# Designing a minibinder against a Ground-like domain

A site that mixes hydrophobic side chains, backbone polar groups and charges poses an awkward problem: covering the greasy parts also strips water from their polar neighbours, which then need new partners. The target here, a Ground-like domain-containing protein from Spirurina, presented such a surface to an 87-residue minibinder.

Target sequence: MRRPVVSATPASTTSTQTARKARGAVTISENKCNSIILEDLLTKNINETDPVASKRAIHKAAQEQVNDAVIDIICSDAGFTYIVSTSEYCEAQKEKVICFIYKKP

Starting binder: MIKIELRPGEPPVIIEAELPGKKRRIILEAEETEDRVTFRFRQIEEDENGEKFELEINFPLPKGSPYAIILRFDENGRLDIDLRRLQ

This is the structural model for those sequences.
């Protein structure tokens, strides 16, 4: 099984083509987010000027709302790409701050 | 508590740990080419059955960009990764 590949680029419109390349793997589509709960956590808690504050706020909110999994959060005002083997994730952006949240198996 | 900071030009950092029921390998890199630096974080976990969790994050930046990548482990063993602007 080959490693999945997921990319994100900072922009006002995030249109990043990412592909999970493995036998029988599903290519990640145009949808940067596949969880309404995770999306709500990001959009309500991103601080548009401070990636560190954003990460902390999202994590605090997630402790109350996501009890069934360990989550990790990456926030940055610099561009980043990612590859992750997970089934539930979301990317959102507010101004220059991009955050990516995912559930760890 | 472990805190690791990696700047451009510094060698990769590899951390290996045995956790309950799994192994973890973390690789932190600051790869430079002619026109950019890419900060990279990789985490690979493998459980007793050989099932793997993999994560790779890349921060490609113009060469000379004033950043470092910081990796911390908190009291609960939670990973915390930041790209920190240098002064």
């Amino acid at each position: 099984m080959r490693r999945p590949v997921v990319s994100a680029t900072p922009a006002s419109t995030t249109s990043t083509q990412t592909a999970r390349k493995a036998r029988g793997a599903v290519t990640i589509s145009e949808n940067k987010c596949n969880s309404i709960i995770l999306e709500d956590l990001l959009t309500k808690n991103i601080n548009e000027t401070d990636p560190v504050a954003s990460k902390r706020a999202i994590h605090k909110a997630a402790q109350e709302q996501v009890n069934d999994a360990v989550i990790d959060i990456i926030c940055s005002d610099a561009g980043f790409t990612y590859i992750v083997s997970t089934s539930e994730y979301c990317e959102a952006q507010k101004e220059k701050v991009i955050c990516f949240i995912y559930k760890k198996p | 508590m472990i805190k690791i900071e990696l700047r451009p030009g510094e060698p990769p950092v590899i951390i290996e740990a045995e956790l309950p029921g799994k192994k973890r390998r973390i690789i932190l890199e600051a790869e430079e080419t002619e026109d950019r630096v890419t900060f990279r974080f990789r985490q690979i976990e493998e459980d007793e059955n050989g099932e793997k969790f993999e994560l790779e994050i890349n921060f490609p930046l113009p060469k000379g960009s004033p950043y470092a990548i910081i990796l911390r482990f908190d009291e609960n063993g939670r990973l915390d990764i930041d790209l920190r602007r240098l002064q």

All structures and changes in binding were predicted by computation, and none was confirmed by measurement. Each variant was built on the best design so far, and residues belong to the binder unless labelled as the target's.

## Strand 5 and its surroundings

The first variant combined A17D in strand 2 with K52I, L55Q and P60N in strand 5. The starting binder could not be placed reliably on the target, so the original residues had no assignable contacts. Predicted engagement of the target waned, and the mutations were dropped. The variant had no dependable placement either, leaving the cause unknown.

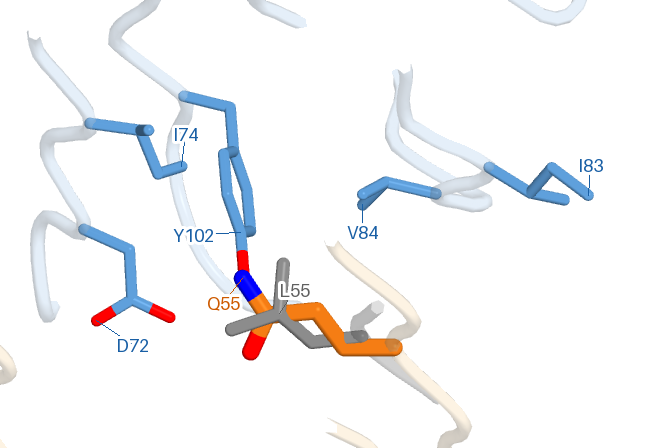
L55Q near target D72, I74, I83, V84 and Y102, with the old binder laid onto the new pose, the old side chain gray, the new one orange and target residues blue. The close-ups each come from a single predicted structure, whose polar contacts are dashed; a bond that most other predictions lack is treated as absent in the text.

Next came R24I in strand 3, Q43R in strand 4, and E56D and L61K in strand 5, again at positions without known partners. Swapping these in was expected to leave a weaker binder than the start. The set added positive charge, but the complex remained too uncertain to show whether that mattered.

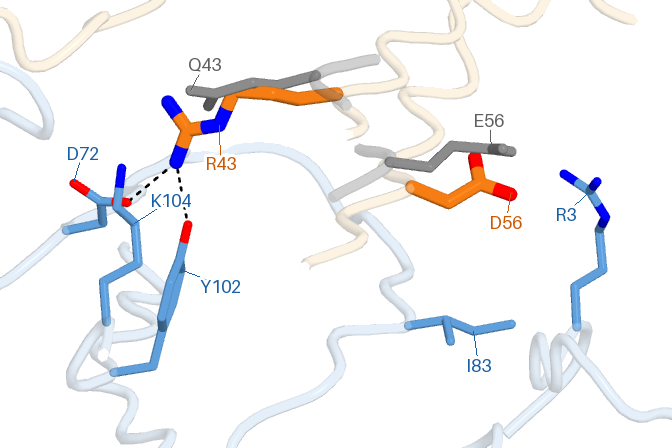
E56D and Q43R with target R3, D72, I83, Y102 and K104.

Another variant paired E54Y and F59E in strand 5 with R78T and D80Q in strand 7. Benchmarked against the start, it ranked lower for predicted binding. Trading phenylalanine for a carboxylate can cost hydrophobic burial, though no credible binding mode emerged to support that explanation.

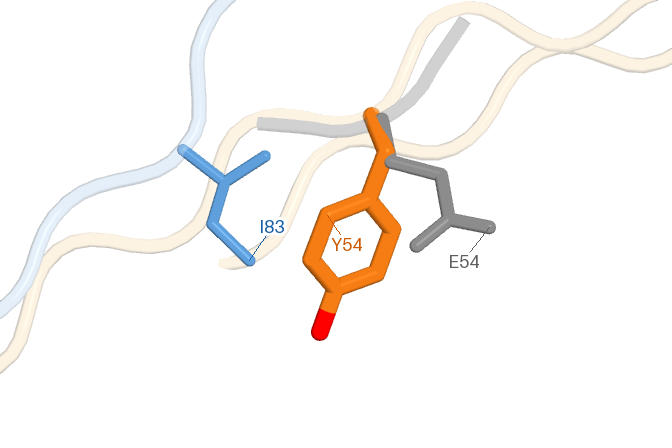
E54Y beside target I83, with the old binder overlaid on the new pose.

L55N, E56D and N58Q altered the middle of strand 5, alongside R78V in strand 7. Modelled engagement fell below that of the start. The binder's position was still unresolved, so no particular contact could be blamed.

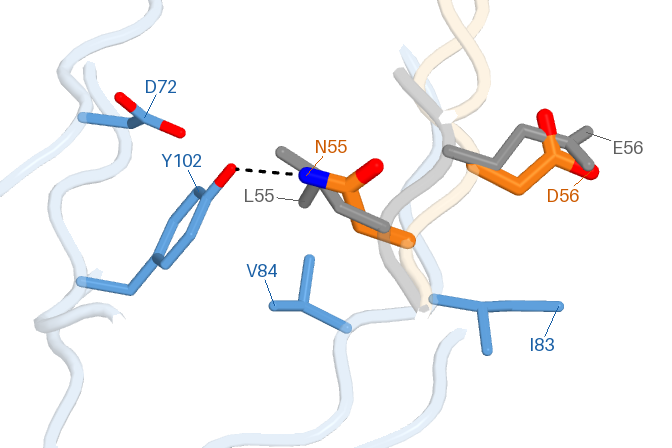
L55N and E56D near target D72, I83, V84 and Y102, with the old binder superimposed on the new pose.

L55I, I57F and N58L put a different set of hydrophobic side chains on strand 5, while D80N removed a charge from strand 7. These swaps were predicted to weaken binding. The added hydrophobic surface did not settle the binder in place, and the start was kept.

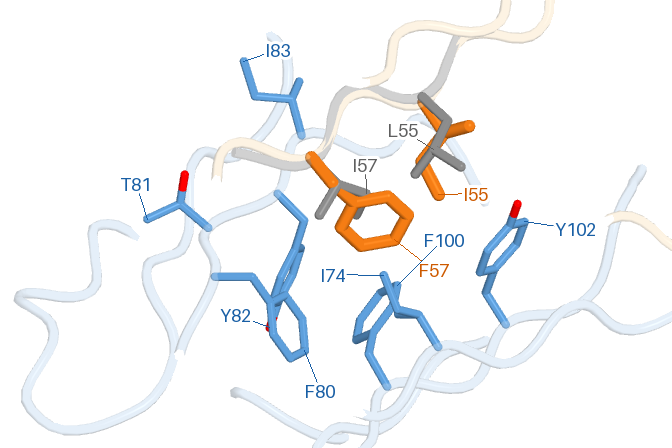
I57F and L55I among target I74, F80, Y82, I83 and Y102, with the old binder laid onto the new pose.

E45D shortened an acid in strand 4, D80E lengthened one in strand 7, and N58Y put a ring on strand 5. Compared with the start, this variant ranked lower for computed binding. It too lacked a trustworthy complex to interpret and was discarded.

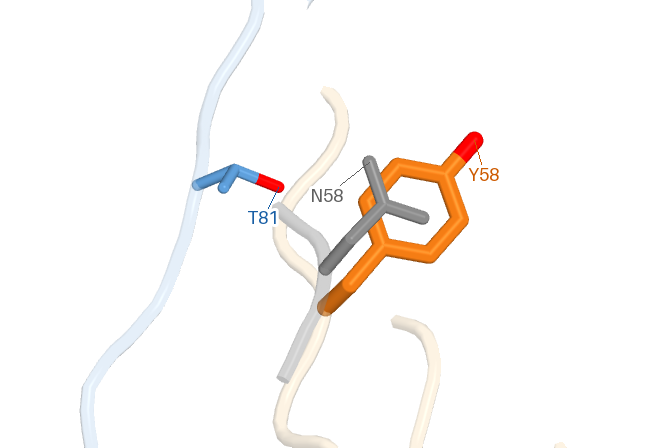
N58Y beside target T81.

## Strands 6 and 7

I69L in strand 6 and I81L in strand 7 replaced two isoleucines of unknown contacts with their isomer, leucine. Predicted engagement intensified, and this became the best design so far.

The binder now had a defined position. L69 made no lasting target contact, and L81 formed a backbone hydrogen bond to K55 in a target helix. Strand 5 ran alongside a target strand, with E54 paired backbone to backbone with target S85. Since neither new side chain gripped the target, moving their branch points may have adjusted the binder's internal packing, although the two effects could not be separated.

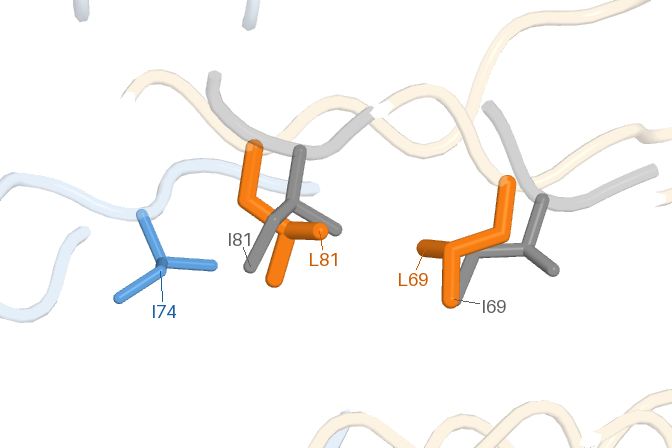
I81L and I69L, shown with target I74.

## Strands 4 and 5 and the target's C-terminal region

Q43W, F53W and I57W introduced tryptophans into strands 4 and 5. Q43 had hydrogen-bonded to target Y102 and K104. F53 had nestled against target V84, T86, Y102, K104 and P105, and I57 against target F80 and Y82. The swaps were expected to leave a far weaker binder and were not kept. The defined placement vanished, plausibly because at least one indole ring was too bulky for an already occupied space.

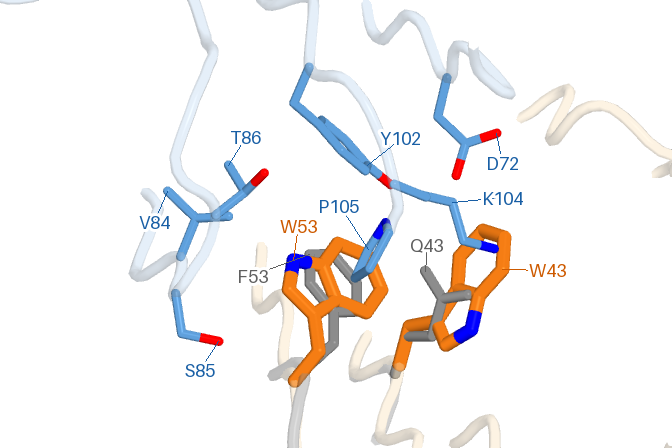
F53W and Q43W near target V84, T86, Y102, K104 and P105, with the variant laid onto the earlier design's pose.

The next variant carried I2R in strand 1, A17E in strand 2 and E54L in strand 5. Only E54 had touched the target consistently, through its backbone bonds to target S85. Against the best design so far, the variant ranked higher for predicted binding, and all three mutations were carried forward.

L54 kept those bonds, R2 and E17 made no steady contact, and F53 extended its packing to target S85. Backbone pairing can survive a change of side chain, and leucine may have helped this stretch sit more snugly, but the other mutations could also have contributed.

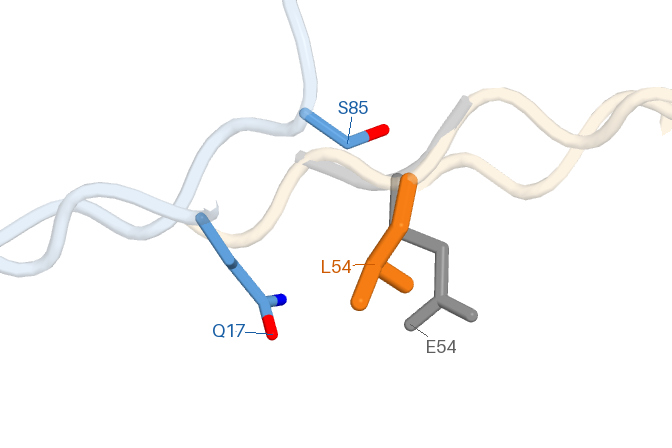
E54L with target Q17 and S85.

Q43K, F53L and D82N each changed a contacting residue. Q43 had hydrogen-bonded to target K104, F53 had covered target V84, S85, Y102, K104 and P105, and D82 in strand 7 had formed a salt bridge with target K55. Computed engagement waned, and the set was dropped.

K43 put a positive charge near target K104, L53 reached only target I83, and N82 held target K55 by a hydrogen bond alone. The salt bridge from E45 to target K104 and the pairing of L54 with target S85 disappeared. Repulsion, a smaller hydrophobic anchor and lost charge pairs probably outweighed new contacts with target D72, I74 and I83.

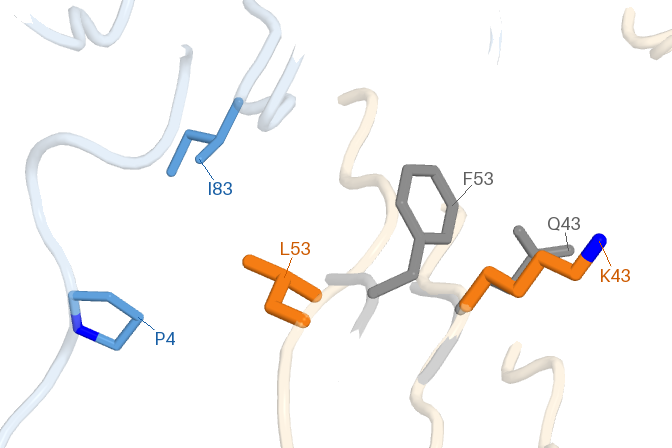
F53L and Q43K with target P4 and I83, the old binder overlaid on the new pose.

Q43M was then combined with K52L in strand 5 and P66R in a loop. Q43 had its hydrogen bond to target K104, K52 had only grazed target S85, and P66 had no regular partner. Swapping these in was predicted to give a far stronger binder, which became the best design so far.

M43 just brushed target K104, L52 leaned against target R20, and R66 found no steady partner. I57 gained target I74 and L79 made a backbone hydrogen bond to target D72, while F59 lost target S76. Replacing lysine with leucine may have suited this basic region, since leucine can rest on an arginine's hydrocarbon stem without repelling it. No mutation was tested alone, however.

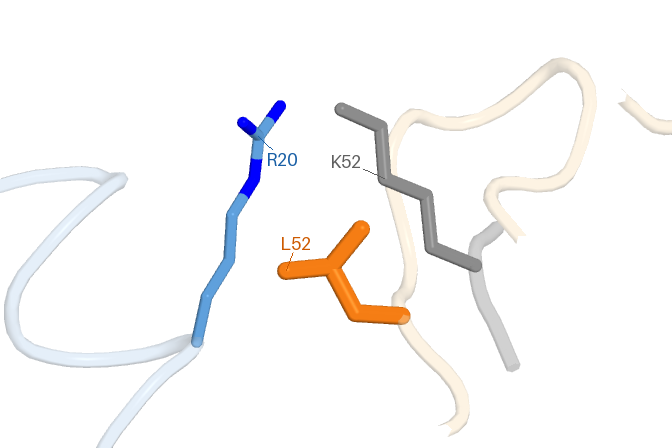
K52L beside target R20.

## Along strands 5 and 7

G50E and L61W changed opposite ends of strand 5. G50 had made a backbone hydrogen bond to target R20, and L61 had lightly touched target A78. Benchmarked against the best design so far, the variant ranked far lower for predicted binding and was set aside.

Neither new residue held a target contact, and the binder shifted. F41 met target K104, but E45 lost its salt bridge to that lysine. Glycine may have allowed a backbone shape that other residues adopt poorly, though the tryptophan could share the blame.

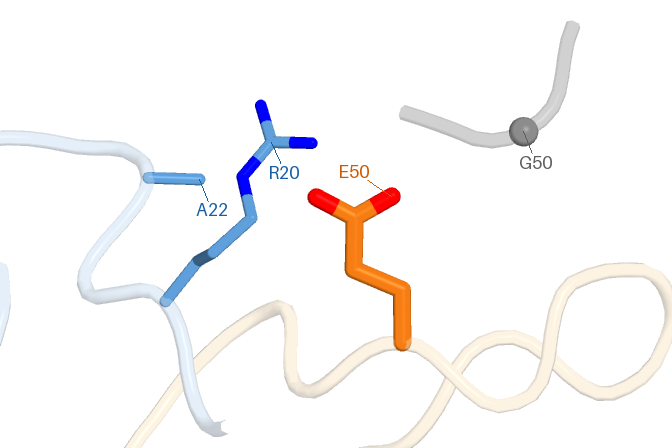
G50E near target R20 and A22, with the old binder laid onto the new pose.

G50D, L52Y, L55M and D80N followed. G50 and L52 had both contacted target R20, L55 had rested on target V84 and Y102, and D80 had formed a salt bridge with target K55. Modelled engagement fell sharply, so none was kept.

The binder moved, with D50 forming a salt bridge to target K21 and Y52 lying against the same residue. M55 kept its partners and, like L81, reached target I74, while N80 only hydrogen-bonded to target K55. The new contacts apparently could not repay the loss of the glycine, the original seating or the charge at position 80.

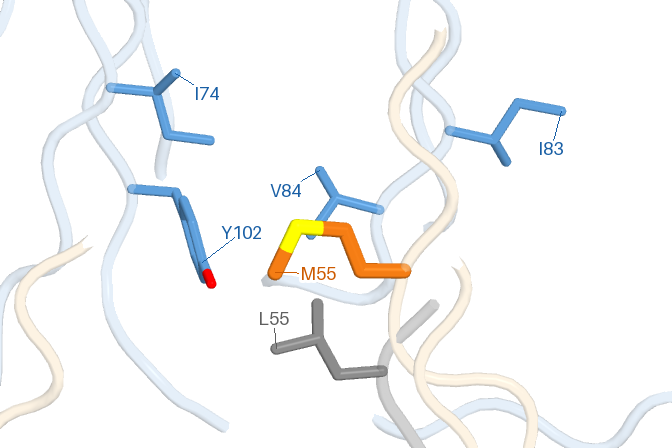
L55M among target I74, I83, V84 and Y102, with the old binder superimposed on the new pose.

E46K in strand 4 came with G50K and with G77A in strand 7. E46 had no stable contact, G50 had bonded to target R20, and G77 had skimmed target V70 and K104. These swaps were expected to leave a much weaker binder and were rejected.

Neither new lysine engaged the target, and A77 kept the same light contacts. The binder shifted again, picking up target G79 and Q63 but breaking the bridge from E45 to target K104. Both charges had now fared badly at position 50, suggesting that losing glycine mattered more than the sign of the charge, although other mutations were always present.

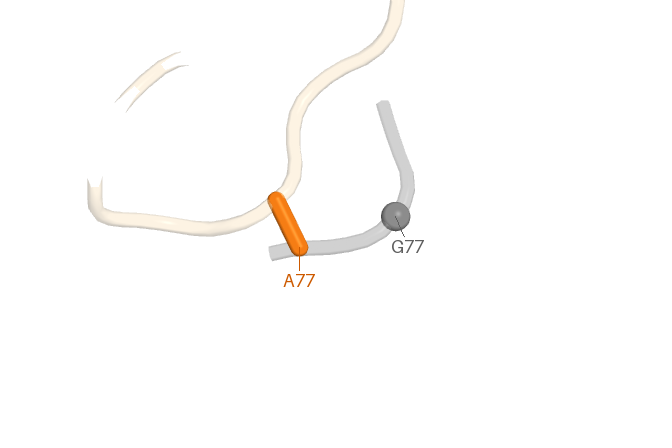
G77A, with no target residue close enough to be drawn.

E51D and E56D shortened two acids in strand 5, and L81Y enlarged a side chain in strand 7. E51 had no steady partner, E56 had both paired with and packed against target I83, and L81 had its backbone bond to target K55. Relative to the best design so far, this variant ranked far lower for computed binding and was dropped.

D51 remained unengaged and Y81 kept the backbone bond. D56 still paired with target I83 but no longer packed against it, probably because aspartate is a methylene shorter. Hydrogen bonds from N58 to target T81 and from L79 to target D72 also went, as did the contact of R78 with target H59. Gains at target S76 and R56 seemingly did not compensate.

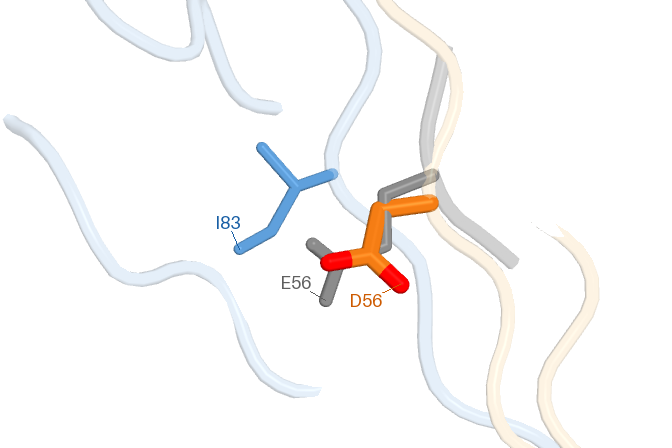
E56D beside target I83.

M43L, E51V, F59Y and L79W spanned strands 4, 5 and 7. M43 had grazed target K104, E51 had no lasting contact, F59 had lain against target F80, and L79 had its backbone bond to target D72. Predicted engagement intensified, and all four mutations were kept.

The binder shifted, with Y59 still on target F80 and W79 now resting against target D72. D80 added packing to its salt bridge with target K55, while R78 left target H59. L43 and V51 made no steady contacts. The broad indole and valine's preference for strands may both have helped, but the contacts did not single out a cause.

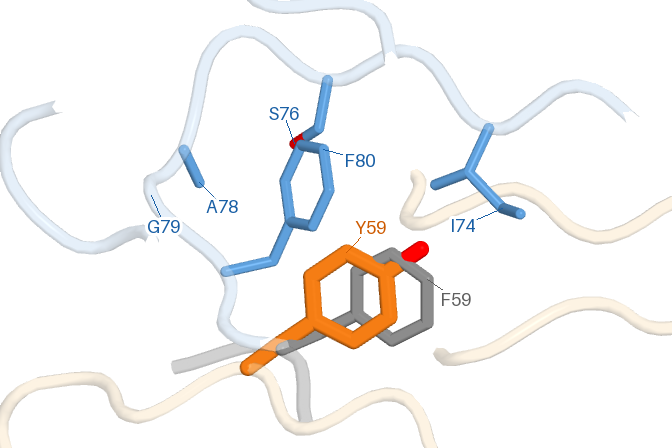
F59Y with target I74, S76, A78, G79 and F80.

## The whole interface

That last variant was the best overall, with a confidently modelled interface and far better predicted binding than the start. It carried I2R, A17E, Q43L, E51V, K52L, E54L, F59Y, P66R, I69L, L79W and I81L.

Final binder: MRKIELRPGEPPVIIEEELPGKKRRIILEAEETEDRVTFRFRLIEEDENGVLFLLEINYPLPKGSRYALILRFDENGRWDLDLRRLQ

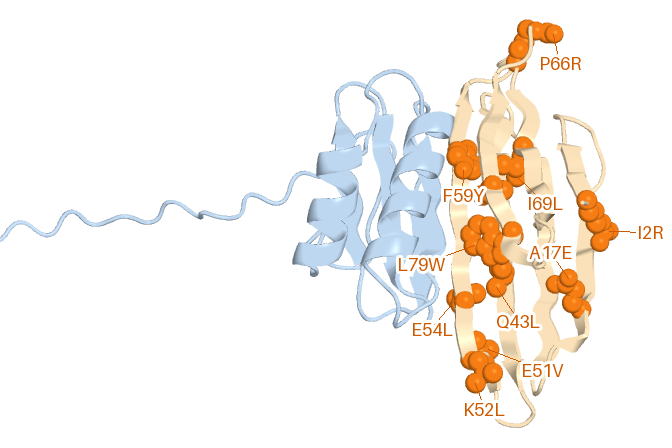
The final complex, with the target pale blue, the binder pale orange and side chains that differ from the start as orange spheres.

The predictions favored a binder that paired strand to strand with the target, through the backbones of L54, E56 and N58 against target S85, I83 and T81. The alternating positions supplied hydrophobic cover: aromatic F53 on target V84, Y102, K104 and P105, aliphatic L55 on target V84 and Y102, I57 on target I74, F80 and Y82, and a ring at 59 on target F80.

Around that core, they favored complementary charges: E45 for target K104, D80 and D82 for target K55, and R85 for target D77. K22 and R24 remained near target K104, so some like charge was tolerated. The preferred designs also had glycine at 50, glutamate at 56, leucines at 52, 69 and 81, and a medium-sized uncharged residue at 43, with room for tryptophan at 79.

Because mutations always came in groups, the warnings are inferences. The predictions argued against crowding positions 43, 53 and 57 with tryptophan, shrinking F53 or E56, placing a positive charge at 43, replacing G50 with a charged residue, and neutralizing the acids that faced target K55.